Mutating a minibinder against a HotDog ACOT-type domain

The target is a HotDog ACOT-type domain-containing protein from Lentisphaeria bacterium.

Target sequence: MEETLAFEGLSRITSHLVMTGDLGVSGNLFGGKVMAWMDEAAAIYAMWATGSEKVVTRRFSEILFDKPVRNGELLEFYCGRPKTGRTSITFDIVASVRGMVKCQAECTFVAVNPDGSKKEVDWAKSPLA

Starting binder: DDDYRYSVKFEVDYREDLLGAITHDDIVDAMAEAVDKALENPSPAESTVTVPLPGGAKLRVTVRSDDAPFTIS

Co-folded model of the target and the binder:
């Protein structure tokens, strides 16, 4: 039941098969690769939610890497539970293997106009509405 | 077994009028560099790695590690 609550309100955004090139010196999935995949999934979710073709990472909360991910495992990324701002979205991201949470964070992304400034998001037109 | 215990926190420090200079590739590359650098000298004390981004922005990574081994396999 606890794992169900961890995924409540979340949607799977991406998944990645761990291959030998993704491993760190430990022989487990390198934390830098996890972050690259987390930022990818989170950016995709933020682009979808805001309707912006460009978003920029603002922050990720503390992420504890204490559960190794091994070669050949399928790492799935889930996003949801959004908090909307005028130019930003804050939401949860969970990475898991076979339903077991490996790491998680709260993150914030900023929508950006073509001229490089912050974009005011029209939340009434968002798929979140 | 592989008991690597560390935590990372990321924050982008940027100017509001220059966000367009930062690409997704810039962020991902900076995150990977910062994590790799932070793990070269693991410490239970909090440490900060800063990686420059375009437009005068910076990625700030805060890292803490356990005194247990980071990697085994």
């Amino acid at each position: 039941m606890e794992e169900t609550l961890a995924f409540e309100g979340l949607s799977r955004i991406t998944s990645h098969l761990v291959m030998t090139g993704d491993l760190g010196v430990s022989g487990n999935l390198f934390g830098g690769k996890v972050m690259a995949w987390m930022d990818e999934a989170a950016a995709i979710y933020a682009m979808w939610a805001t309707g912006s073709e460009k978003v920029v990472t603002r922050r990720f909360s503390e992420i504890l890497f204490d559960k190794p991910v091994r070669n050949g495992e399928l790492l799935e990324f889930y996003c949801g539970r959004p908090k909307t701002g005028r130019t930003s979205i804050t939401f949860d991201i969970v990475a898991s293997v076979r339903g077991m949470v490996k790491c998680q964070a709260e993150c914030t992304f900023v929508a950006v106009n073509p001229d490089g400034s912050k974009k005011e998001v029209d939340w009434a037109k968002s798929p979140l509405a | 077994d592989d008991d690597y215990r560390y935590s990372v926190k990321f924050e982008v420090d940027y100017r509001e009028d220059l966000l367009g200079a930062i690409t997704h590739d810039d962020i991902v590359d900076a995150m990977a560099e910062a994590v790799d650098k932070a793990l070269e000298n693991p410490s239970p004390a909090e440490s900060t790695v800063t990686v420059p981004l375009p437009g005068g922005a910076k990625l700030r990574v805060t890292v803490r590690s356990d005194d247990a081994p980071f990697t085994i396999s």

Nothing here is measured: all structures and effects on binding are computed predictions.

Trial 1. Would the E11Y, H24T, A32S, S73W variant bind better or worse than the starting design, our initial template? Prediction: Far worse. H24, on the binder's helix, hydrogen-bonds to the target's D39 and rests against E40, whereas the shorter threonine hardly reaches D39. That loss may outweigh the new contacts of Y11 with target R59 and W73 with target K67 and P68, though no mutation is tested alone.

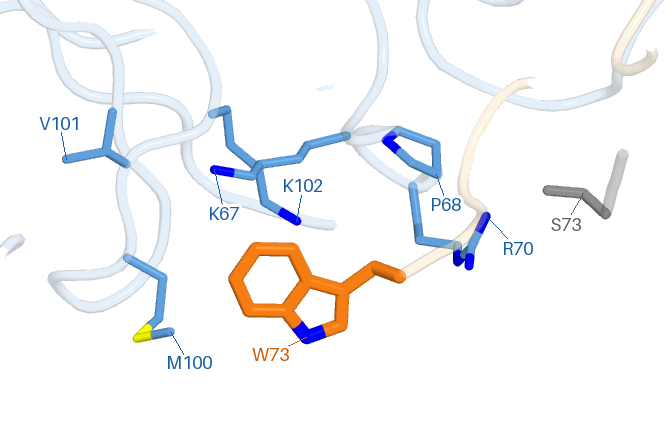
S73W near target K67 and P68, with the old side chain gray, the new one orange and target residues blue. Throughout, dashed lines are the polar contacts of just the one model drawn; the description keeps to bonds found in a majority of the models.

Trial 2. Could D2P, Y6L, E16S and S73Q give the binder a tighter hold? Prediction: No, the hold stays similar, and the template is unchanged. On the binder's first strand, leucine preserves the backbone hydrogen bond and packing of Y6 with target F65. Salt bridges to target R70 and K118 disappear, so either they matter little or gains such as Q73's backbone bond to target G24 compensate.

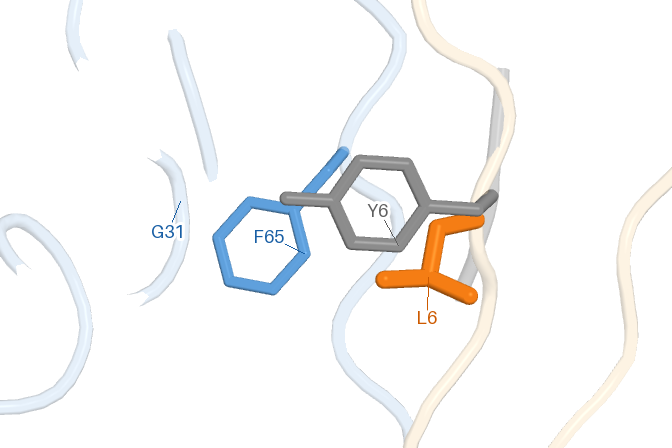
Y6L beside target G31 and F65.

Trial 3. Do F10M, E11W, V12D and I22W weaken or strengthen binding? Prediction: They weaken it greatly. The variant cannot be placed reliably, so only the old contacts offer clues. F10 lies against target M35 and F60, V12 against R58, and I22 against V56. Changing the shape or charge of all three plausibly spoils the fit.

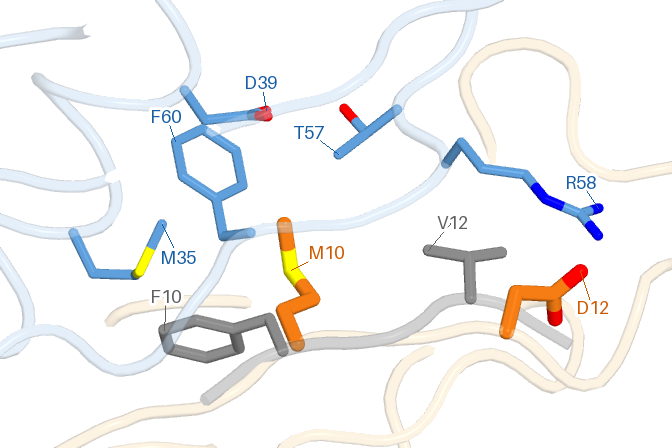
F10M and V12D with target M35, R58 and F60.

Trial 4. What happens to binding with K9F, E11F, E16D and A32P? Prediction: It likely drops sharply. F9 and D16 keep the old contacts, F11 meets target R59, and P32 meets G32 and A36. However, binder V12 stops packing against target R58, and L19 loses its backbone bond to target G116. Proline, which lacks an amide hydrogen, may also strain the binder's helix.

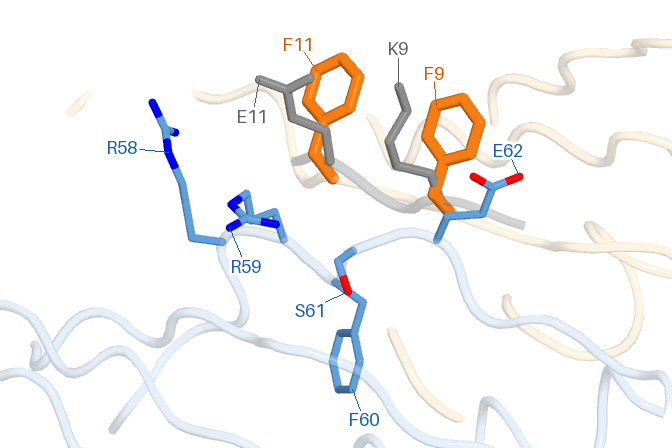
K9F and E11F along target R59, S61 and E62.

Trial 5. Would the Y6L, Y14S, V28W, I72T variant bind the target better or worse than the template does? Prediction: Much worse. Serine gives up Y14's contact with target R58. W28 still touches target A36, but binder F10 and L19 part from target M35 and V112, respectively. Since Y6L is tolerated in trial 2, suspicion falls more on the loss of Y14 or the bulky tryptophan.

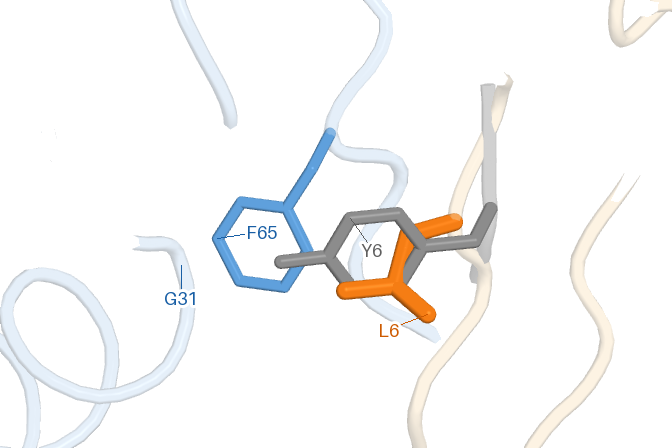
Y6L with target G31 and F65.

Trial 6. Could D1S, D2A, E16D and I27T tighten the binder's grip? Prediction: No, the grip is about the same, and the template stands. Both salt bridges to target R70 vanish, suggesting that the binder's acidic tip is dispensable. D16 still pairs with target K118 despite being shorter, while T27 only grazes target T57, where isoleucine makes fuller contact.

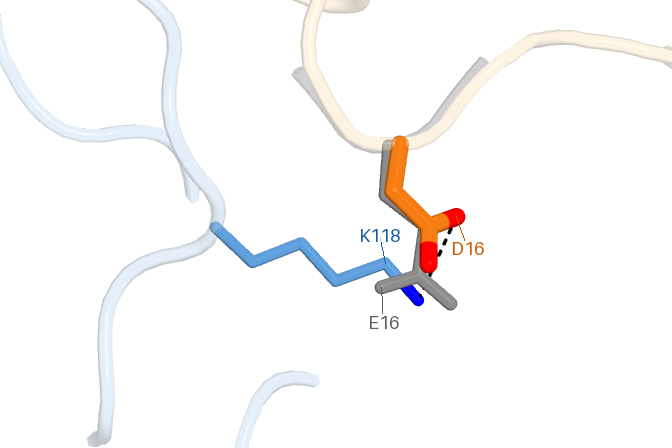
E16D next to target K118.

Trial 7. Is binding weakened or strengthened by R5F, Y6F, E11D and V28L? Prediction: Greatly weakened. Both phenylalanines keep the old contacts, D11 meets target R59, and L28 reaches D39 as well as A36. As in trial 5, a larger residue at binder position 28 coincides with F10 losing target M35, so bulk on the helix may disturb the strand's seating.

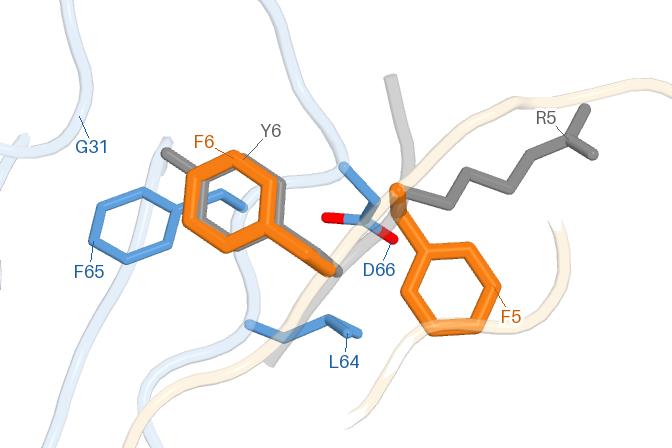
Y6F and R5F near target F65 and D66.

Trial 8. How does binding respond to D2E, K9S, I22P and I72V? Prediction: It likely goes down. P22 still touches target V56 but loses the backbone hydrogen bond to K54, consistent with proline's inability to donate one. Nearby, binder E16 loses its salt bridge, and L19 lets go of target V112 and G116. A loosened loop is a plausible cause.

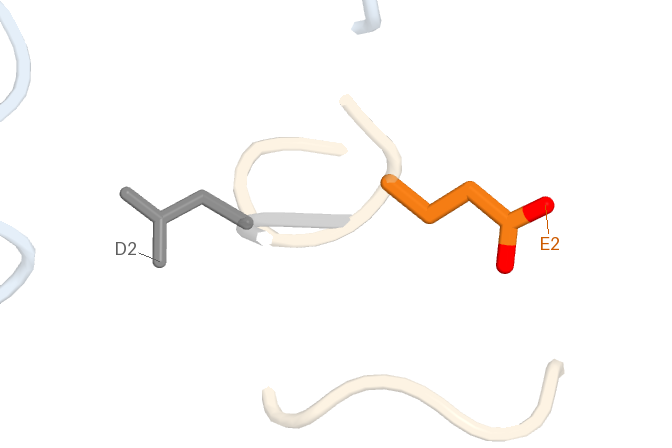
D2E, with the old binder overlaid on the new pose and no target residue close enough to draw.

Trial 9. Would the Y4H, V8A, E11Q, I27L variant bind better or worse than the template? Prediction: Neither; it is about the same and is not adopted. H4 gives up most of Y4's contacts around target N28, F65 and P68. A8 loses side-chain packing but keeps its backbone bond to target I63, which may be what counts there. Q11 barely meets the target, and L27 retains target T57.

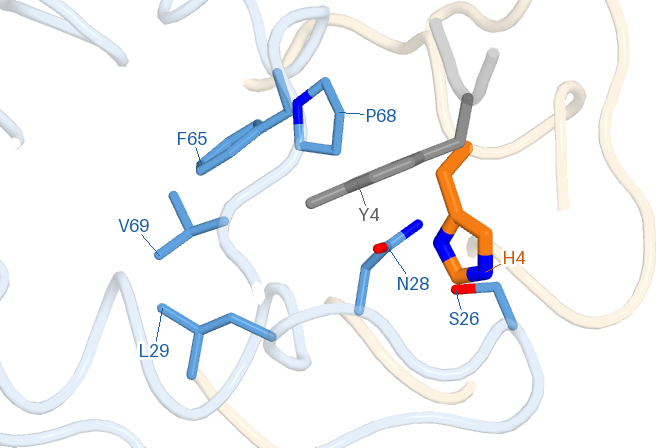
Y4H among target N28, L29, F65 and P68.

Trial 10. Could R5Y, Y6D, D17I and I72Y secure a tighter hold? Prediction: No, a far looser one. No dependable bound arrangement emerges. Tyrosine, leucine and phenylalanine at binder position 6 all lie against target F65, and a charged aspartate would probably suit that ring poorly, although the other mutations may contribute.

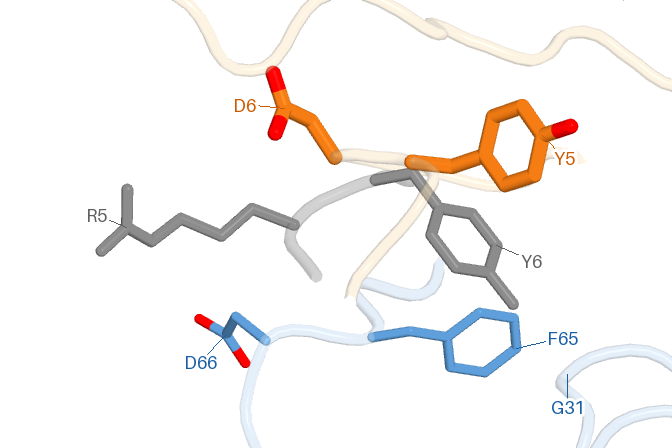
Y6D and R5Y with target F65 and D66.

Trial 11. Do D1S, Y6L, I22V and D26S weaken or strengthen binding? Prediction: Neither; it is steady, so the starting design remains the template. L6 again covers target F65. Unlike proline, V22 keeps the backbone bond to target K54 while losing the packing against V56, hinting that the bond matters more.

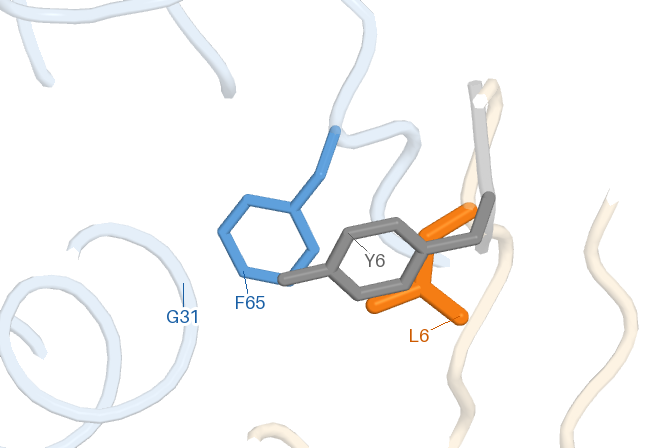
Y6L shown near target G31 and F65.

Trial 12. What happens to binding in the D1S, D36A, T71A, I72F variant? Prediction: It likely goes up, and this variant becomes the template. The contacts do not explain why. S1 drops a salt bridge to target R70, binder position 36 still only brushes target F30, and positions 71 and 72 make no lasting target contact before or after.

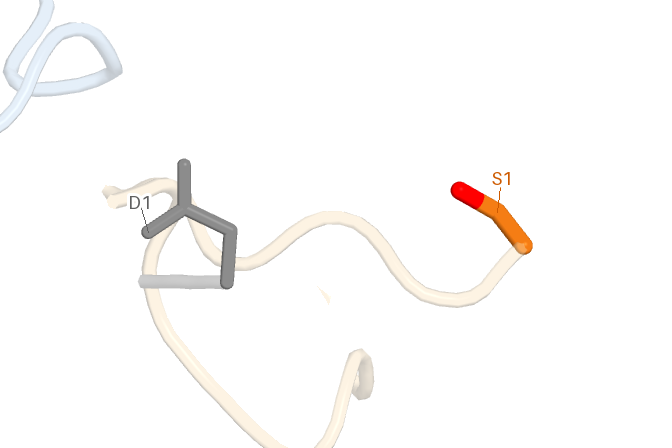
D1S, with the old binder overlaid on the new pose and no target residue within drawing range.

Trial 13. Would the Y6L, S7R, V8A, H24E variant bind the target better or worse than the new template does? Prediction: Better, and all four mutations join the template. R7 replaces serine's hydrogen bond to target E62 with a salt bridge. E24 trades histidine's bond to target D39 for packing against V56 and hydrogen bonds to T57's side chain and backbone, despite sitting near D39's like charge. Binder F10 also gains a contact with target I63. Y6L and V8A appear in earlier neutral trials, so the new polar contacts are the likelier cause, though neither is isolated.

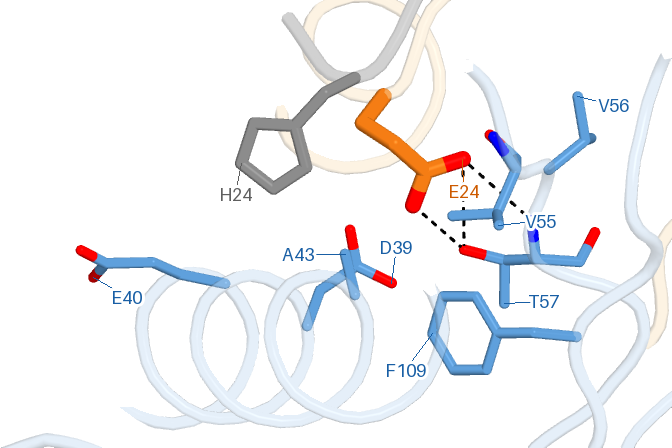
H24E among target D39, V56 and T57.

Trial 14. Could D2P, I22D, M31V and A32N give a firmer hold? Prediction: No, a much looser hold. The variant's position on the target is uncertain. In the template, M31 reaches from the helix to target M35, D39 and F60, and I22 rests on V56. Valine may be too short for the first role, and aspartate too polar for the second.

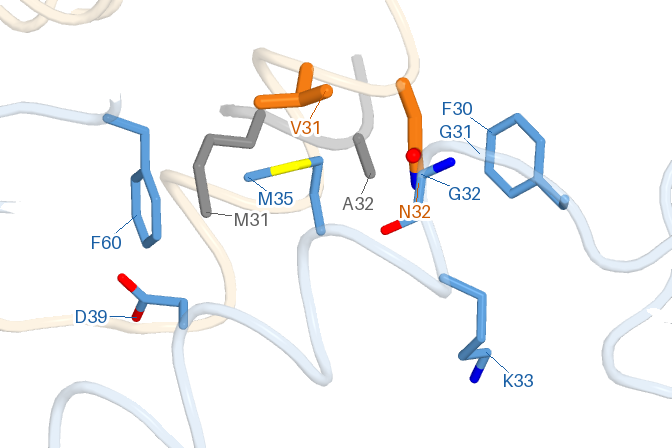
M31V and A32N in an overlay with target G32, M35, D39 and F60.

Trial 15. Do A8D, K9N, G20T and M31W weaken or strengthen binding? Prediction: They weaken it severely. With no trustworthy complex, explanations are tentative. D8 would bring charge beside the target's nonpolar I63, T20 could distort the loop where glycine bonds to target G116, and W31 may overfill methionine's space.

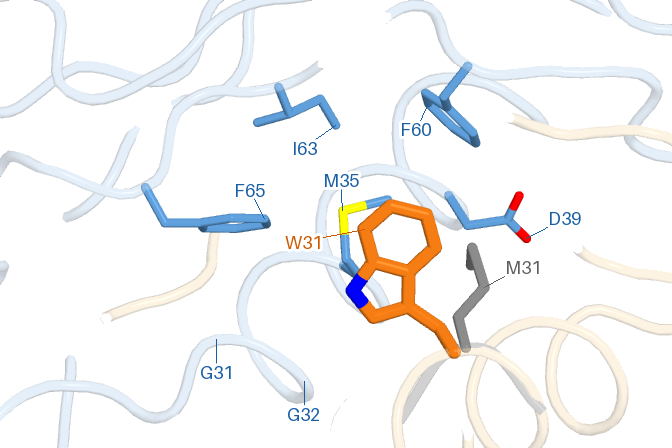
M31W in an overlay with target M35, D39 and F60.

Trial 16. What becomes of binding with E16K, I27V, V28A and A32K? Prediction: It likely stays put, and the template is kept. K16 forfeits the salt bridge to target K118, and binder G20 loses its bond to G116. On the helix, the smaller V27 and A28 still reach target T57 and A36, while K32's long side chain adds packing against target F30, G32 and A36, perhaps offsetting the losses.

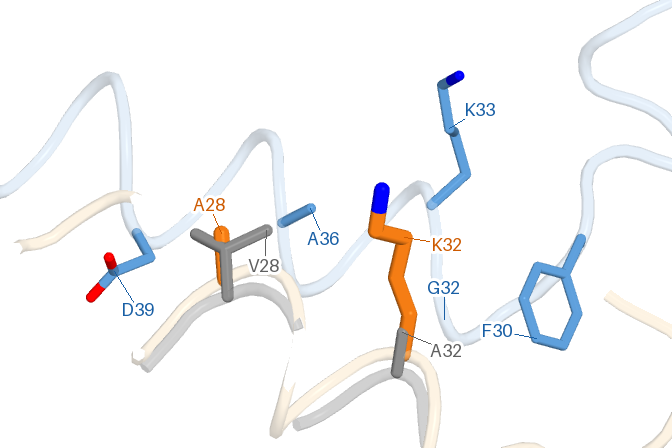
A32K and V28A facing target F30, G32 and A36.

The best design by prediction comes from trial 13 and carries D1S, Y6L, S7R, V8A, H24E, D36A, T71A and I72F.

Final binder: SDDYRLRAKFEVDYREDLLGAITEDDIVDAMAEAVAKALENPSPAESTVTVPLPGGAKLRVTVRSDDAPFAFS

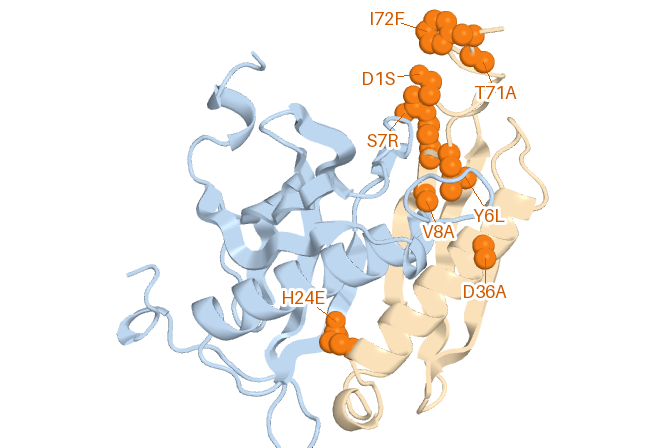
The final complex, with the target pale blue, the binder pale orange and side chains that differ from the start as orange spheres.

What does this target want from a binder? The predictions favor a strand whose positions 6, 8, 10 and 12 form backbone bonds with target F65, I63, F60 and R58. Nonpolar side chains suit these positions: leucine or tyrosine at 6, alanine or valine at 8, phenylalanine at 10 and valine at 12. Between them, arginine at 7 complements target E62.

On the binder's helix, the predictions favor methionine at 31 against target M35 and F60, a small residue at 28, and a hydrogen-bonding side chain at 24 long enough to reach target T57 or D39. In the preceding loop, they favor L19 and G20 by target G116, and isoleucine or valine at 22, with its backbone bonded to target K54. Salt bridges to target R70 and K118 appear optional.

Because mutations come in groups, the warnings are inferences. The predictions disfavor aspartate at binder positions 6, 8, 12 and 22, proline at 22 or 32, extra bulk at 28, and valine or tryptophan at 31. More contact is not always helpful: every variant in which position 11 packs against target R59 is predicted to bind far worse.